Q: How can a binder cover a mostly helical site where oily side chains lie among charged and polar ones? It has to bury the former without leaving the latter short of water or partners. The target is Protein Turandot A1 from Drosophila simulans, and the binder is an 86-residue minibinder.

Target sequence: YSDEDREADSRRIGEIIQNAQDDDSKINSTQELLDIYRRLYPSLSLEDRENIDKFVNEHTDAIVIDGVPIQGGRKAKIIGKIVSPAAKGLAVGFFEELGSKIAQLFTG

Starting design: SEEEAEELMEKQYEYRMNLVENFKNLYEDYMAILERVIEKMEEEEESEELEELAERLIEQLIAIMGLAVIVMKHEYRKFKKELKAL

Backbone model:
């Protein structure tokens, strides 16, 4: 997985993010974004992966049910709490923190 | 020159903030889709298709957050290299 491949994936992510403005574009793009993530994440250093996991996990508690992370399996009656107004507010905080703290998250 | 560095800093800051906003908008749209899926799951007890869709959407939301971190770090490092080259 070369630096050229990584740059191409980064450009593709940017294109997807800018173009995913309607429902059809979003649906068609979701598998591609997941596939890119599965390629990029293992290519990172251990330190970078741990920082990403820490930062994401700090903000994904709003996606999981009280103290029980999503592990796969059937969670229909538990998932109802995930889309609360509090969970939506935490997501906004995640992206605002990411934008304001990028240098602090990855010293470099 | 100092003017070139200031212009690059301003342009890259605006680009990075716009990129974060686009990731946020995509995340919020997928969250809205997940919300609708959960509402249907409550109406259609034990729908395995809806549960699998909900799980996939959750994985995609996590992936959007992880990609946002990865891409922002990449763009910040690229910006620092460009700035140093001035």
């Amino acid at each position: 997985y070369s630096d050229e491949d990584r740059e191409a994936d980064s450009r593709r992510i940017g294109e997807i993010i800018q173009n995913a403005q309607d429902d059809d574009s979003k649906i068609n793009s979701t598998q591609e974004l997941l596939d890119i993530y599965r390629r990029l994440y293992p290519s990172l250093s251990l330190e970078d992966r741990e920082n990403i996991d820490k930062f994401v996990n700090e903000h994904t508690d709003a996606i999981v049910i009280d103290g029980v992370p999503i592990q796969g399996g059937r969670k229909a009656k538990i998932i109802g709490k995930i889309v609360s107004p509090a969970a939506k507010g935490l997501a906004v905080g995640f992206f605002e923190e990411l934008g304001s703290k990028i240098a602090q998250l990855f010293t470099g | 020159s100092e003017e070139e560095a200031e212009e690059l800093m301003e342009k890259q800051y605006e680009y990075r903030m716009n990129l974060v906003e686009n990731f946020k908008n995509l995340y919020e749209d997928y969250m809205a889709i997940l919300e609708r899926v959960i509402e249907k799951m409550e109406e259609e007890e034990e729908s395995e298709e809806l549960e699998e869709l909900a799980e996939r959407l959750i994985e995609q939301l996590i992936a959007i957050m992880g990609l946002a971190v990865i891409v922002m770090k990449h763009e910040y490092r690229k910006f620092k290299k460009e700035l140093k080259a001035l």

A: The binder approaches that problem with two helices, setting nonpolar side chains against the oily surface and pairing some charges in salt bridges. All structures and outcomes here come from computed models of the complex, not from measurements.

Q: What does Y27→F + K73→M do to the binder?

A: It is predicted to be neutral, so the start remains the working design. On helix 1, removing the hydroxyl at 27 keeps the ring against target A91 and F95 but loses I63. On helix 2, M73 gives up lysine's salt bridge to target D48 and gains nonpolar contact with L44, possibly an even trade.

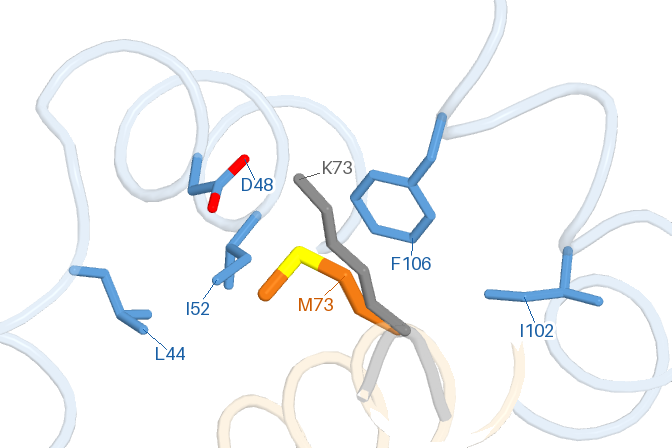
K73→M near target L44, D48 and F106, with the old side chain gray, the new one orange and target residues blue. Here and below, any dashes link polar atoms that lie close in one sampled model; a bond that most other predictions lack is treated as absent in the text.

Q: What about M31→F + E59→K + I62→F?

A: This candidate probably ranks lower and is dropped. Beforehand, binder M31 rests on target V83, E59 pairs with target R38, and I62 grazes target V56. The mutated complex cannot be modelled reliably, so its contacts offer no explanation.

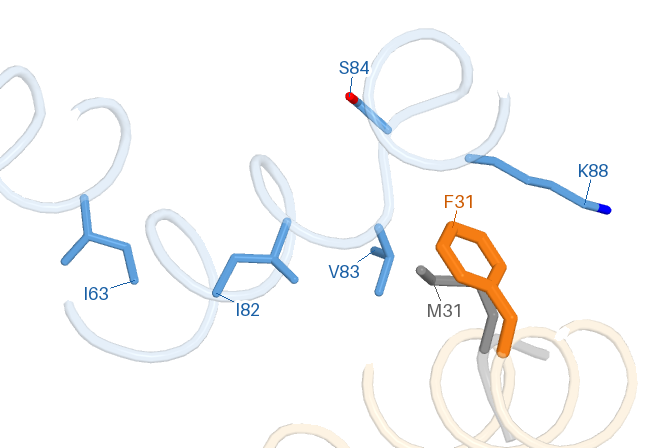
M31→F with target I82, V83 and K88.

Q: And M72→T + K80→H?

A: The pair is predicted to be probably deleterious and is not kept. On helix 2, M72 lies against target L98 and I102, while K80 only brushes target G108. A short, polar threonine might cover that oily patch poorly, but the new binding geometry is too uncertain to tell.

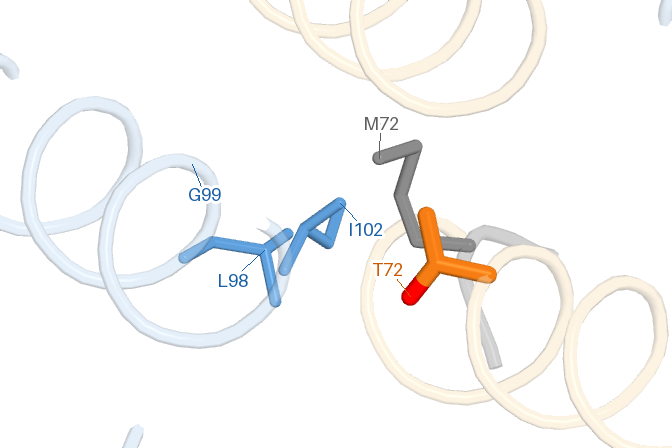
M72→T beside target L98, G99 and I102.

Q: How does M41→V + E42→S fare?

A: It ranks about level, and the working design stays. Shortening binder residue 41 loses target A76, and position 42 has no lasting contact either way. Elsewhere, binder N22 gains a hydrogen bond to target Q21. This stretch of helix 1 may contribute little, or the changes may cancel.

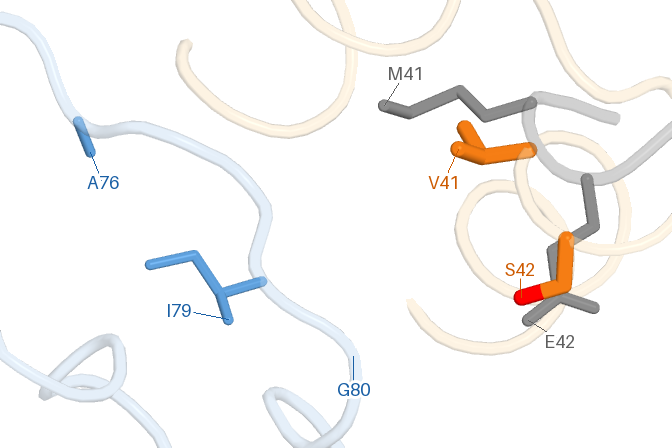
M41→V + E42→S with target A76, I79 and G80.

Q: What comes of R16→M + N22→A + Y27→F + F79→Y?

A: This set is predicted to improve binding and becomes the working design. On helix 1, M16 reaches target I102 and F106, where arginine had no stable partner. On helix 2, Y79 newly meets target F106, as do the binder's unchanged M9 and Y76 from their respective helices. Binder A22 keeps target I17, and F27 keeps target A91 and F95. Enclosing the F106 ring plausibly explains the gain, though no mutation is isolated.

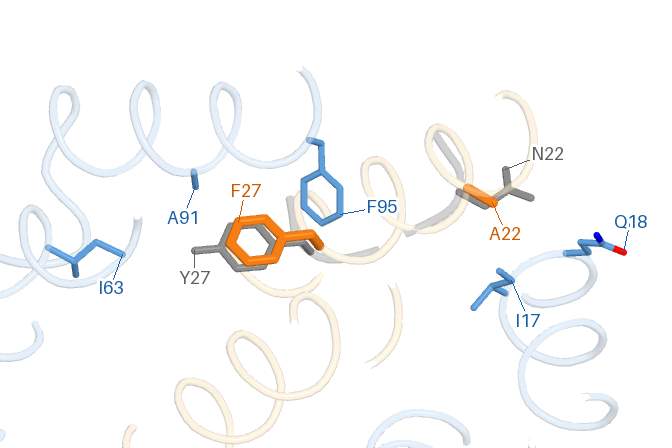
Y27→F + N22→A with target I17, A91 and F95.

Q: How about E51→L + Y76→L?

A: Predicted binding is about the same, so neither is kept. On helix 2, L51 picks up target K75, and L76 touches target L105 and F106 just as tyrosine does. That suggests position 76 can work without an aromatic ring.

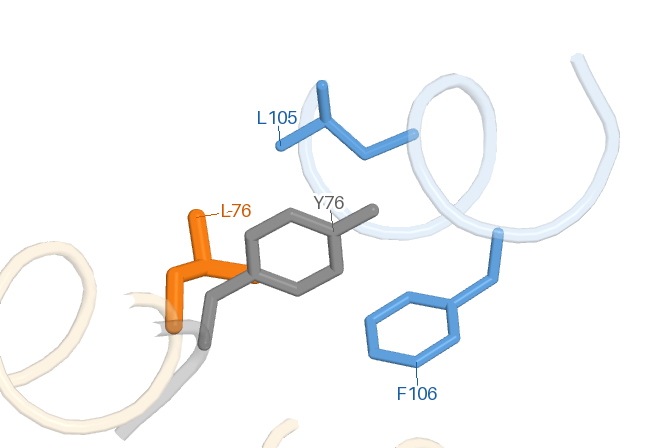
Y76→L beside target L105 and F106.

Q: What happens with Y13→H + I38→V + H74→M?

A: The ranking hardly moves, and the working design stands. Binder H13 keeps target F106 but loses A103, while V38 keeps target V83 but loses I79. Binder M74 adds target R6 and L40 to the existing S10 contact, perhaps offsetting the smaller side chains on helix 1.

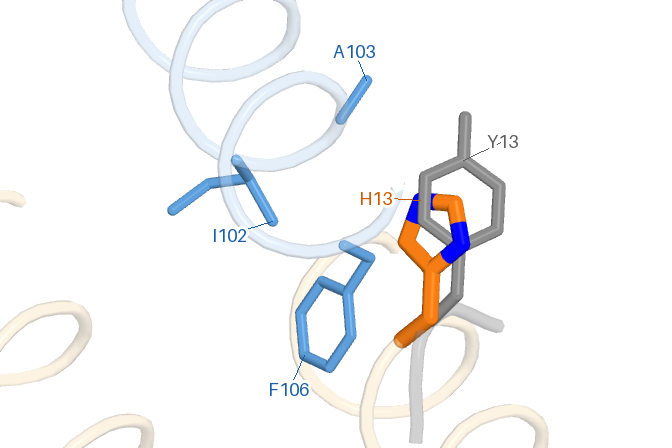
Y13→H with target I102, A103 and F106.

Q: And Q12→Y + A22→E + Y30→K + M31→L, all on helix 1?

A: Together they are predicted to be neutral and are left behind. Binder K30 exchanges tyrosine's hydrogen bond to the target K26 backbone for one to T30, so a polar link survives. Binder Y12 stays on target F106, E22 adds target Q18, and position 31 remains only loosely engaged.

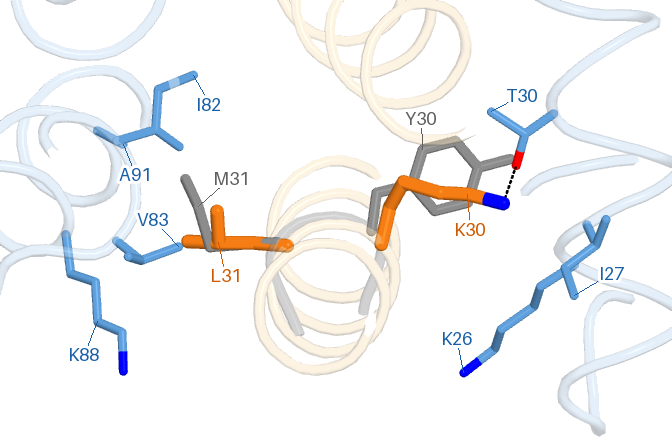
Y30→K + M31→L with target K26, T30, I82 and K88.

Q: Where does V20→M + M65→W + K73→H land?

A: It ranks alongside the working design and does not replace it. On helix 2, the large W65 spreads over target V56, H59, A91, F94 and F95 and hydrogen-bonds to the A91 backbone. Binder M20 keeps valine's partners, while H73 loses the salt bridge to target D48. Gains and losses may balance.

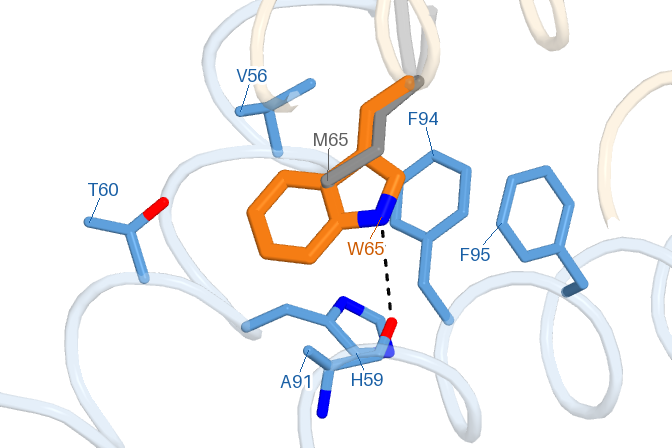
M65→W among target V56, H59, A91, F94 and F95.

Q: What is the effect of D29→Y + Q60→T?

A: No real change in binding is expected, and neither carries forward. On helix 1, Y29 lies against target D23 and K26 but cannot form aspartate's salt bridge to K26. On helix 2, the shorter T60 retains target T30 and loses L34. The ring's surface may compensate for the missing charge pair.

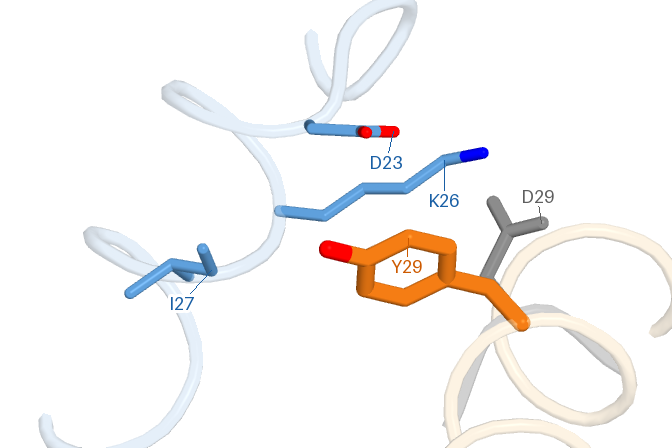
D29→Y near target D23, K26 and I27.

Q: What about Q12→Y + E55→S + Q60→H + A63→N?

A: This candidate is predicted to be neutral and is set aside. Binder Y12 and H60 keep their predecessors' partners. On helix 2, S55 forfeits a salt bridge to target K75, while N63 reaches target L34 as well as Y37. Binder H74 also gains a hydrogen bond to target E7, so contacts seem to shift without net benefit.

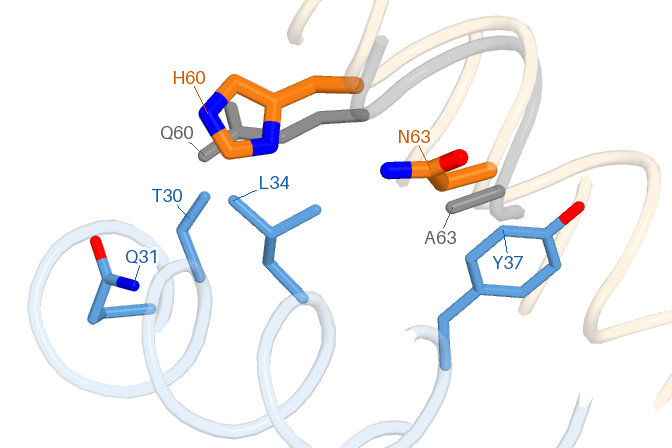
Q60→H + A63→N with target T30, L34 and Y37.

Q: How does M9→I + V20→A + E35→I + Q60→M compare?

A: It ranks about the same, leaving the working design unchanged. On helix 1, I9 keeps target F106, but A20 only skims target F95 and L98, and I35 loses the salt bridge to target K88. Binder M60 adds target L33, a nonpolar contact that may make up some of the loss.

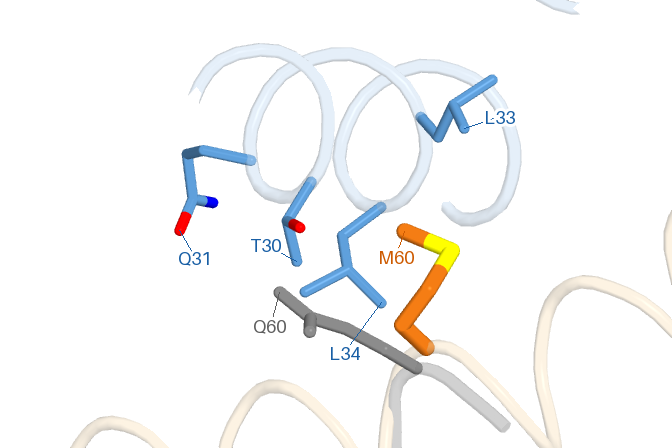
Q60→M beside target T30, L33 and L34.

Q: And Q60→S + M65→Y?

A: This candidate is expected to be a stronger binder and becomes the working design. On helix 2, S60 keeps target T30 and releases L34, while Y65 trades target V56 for H59 and retains T60 and F94. Binder Y30 gains target K26 and L33. A small serine may let the helices settle differently, or the new ring may suit the target histidine, but the two effects cannot be separated.

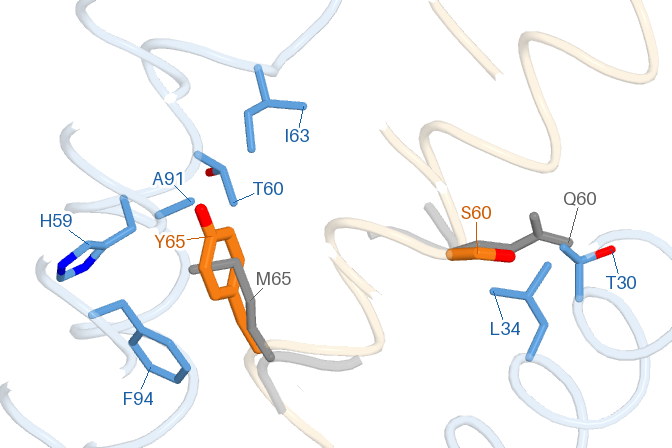
M65→Y + Q60→S with target T30, H59, T60 and F94.

Q: What does Y15→Q + M17→Y + V20→D do?

A: It is predicted to impair binding and is discarded. On helix 1, position 15 has no regular partner either way, and Y17 loses methionine's contacts with target G99 and I102. Binder D20 hydrogen-bonds to the target G99 backbone but puts a charge against L98 and I102. Stripping water from a carboxylate is costly, which could explain why candidates with methionine or alanine here hold their rank. The loss at 17 may matter too.

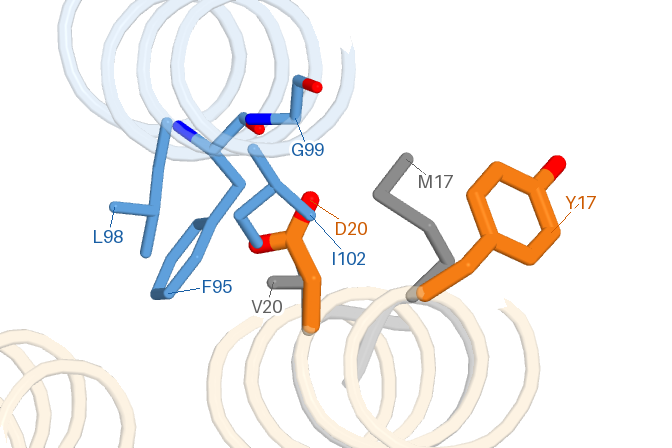
V20→D + M17→Y with target L98, G99 and I102.

Q: What follows from E59→K + Y65→M + V69→P?

A: The combination is predicted to be beneficial, and all three helix 2 mutations enter the working design. Binder K59 loses the salt bridge to target R38 but keeps L34 and adds V68. The restored M65 sits against target F55 and F94. Binder P69 keeps target F94 and exchanges I52 for D48 and L98.

Proline often bends a helix, and new contacts from binder I64, L67 and I70 to target L33, L40 and S43, respectively, would fit such a shift, though that is an inference. E59→K also appears in an earlier candidate that probably ranks lower, so it earns no credit alone.

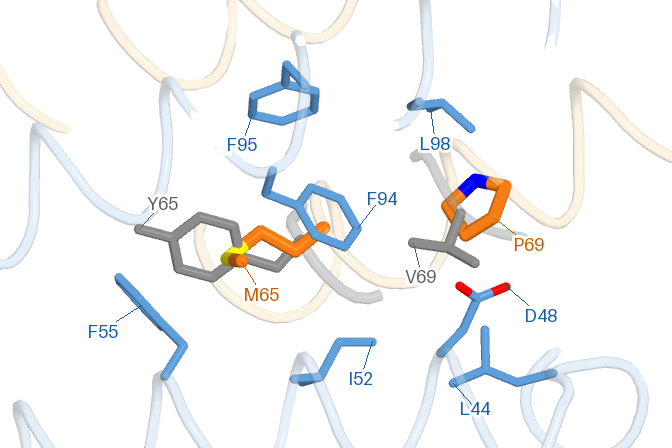
Y65→M + V69→P among target D48, F55, F94 and L98.

Q: How about Y30→K + H74→M?

A: It ranks far lower and is not adopted. Binder K30 keeps the hydrogen bond to the target K26 backbone and adds one to T30, but the ring's snug fit against both is gone. Binder R56 also loses target T30, while M74 keeps target E7 and S10 and adds R6. Each mutation appears earlier in a neutral candidate, so the penalty may come from combining them or from the altered working design. The contacts do not settle which.

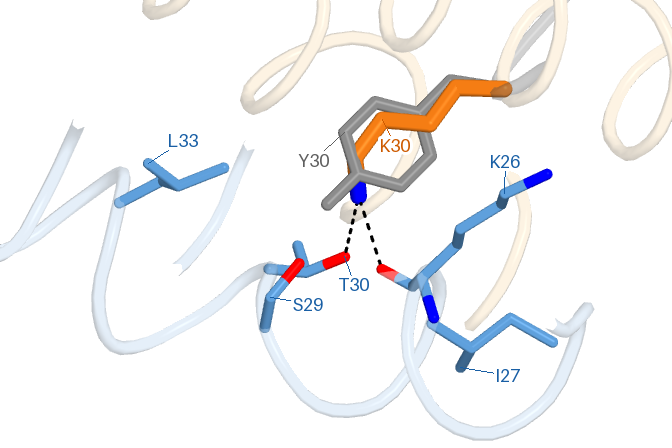
Y30→K with target K26, T30 and L33.

Q: Which design is best overall?

A: It is the one carrying R16→M + N22→A + Y27→F + E59→K + Q60→S + V69→P + F79→Y, with position 65 back at methionine. It ranks far higher than the start, and its interface is predicted with confidence.

Final design: SEEEAEELMEKQYEYMMNLVEAFKNLFEDYMAILERVIEKMEEEEESEELEELAERLIKSLIAIMGLAPIVMKHEYRKYKKELKAL

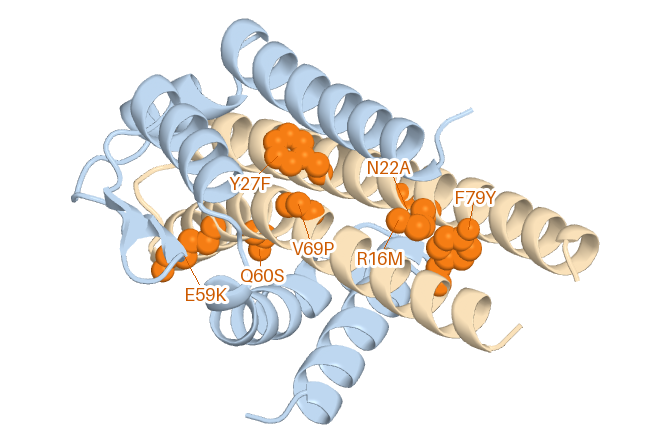
The whole final complex, with the target pale blue, the binder pale orange and side chains that differ from the start as orange spheres.

Q: So what does this target want from a binder?

A: The predictions favor broad nonpolar coverage of the target helix bearing F94, F95, L98, I102 and F106. Binder M9, Y13, M16, Y76 and Y79 gather around target F106, and binder F23 and F27 cover target F95. Binder M17, V20, M65, P69 and M72 line the rest with nonpolar side chains.

Around target K26 and T30, the favored design has tyrosine at 30, offering both a ring and a hydrogen bond, and a small serine at 60. Its L67 and I70 cover target L40, while its D29, E35 and R36 pair with target K26, K88 and D23, respectively. Several salt bridges can go in candidates that hold their rank, and extra contacts do not reliably raise it.

The predictions argue against aspartate at 20 together with tyrosine at 17, against lysine at 30 together with methionine at 74 and, less surely, against the combinations containing threonine at 72 or phenylalanines at 31 and 62. They favor keeping the successful mutations together, since each is judged only in company.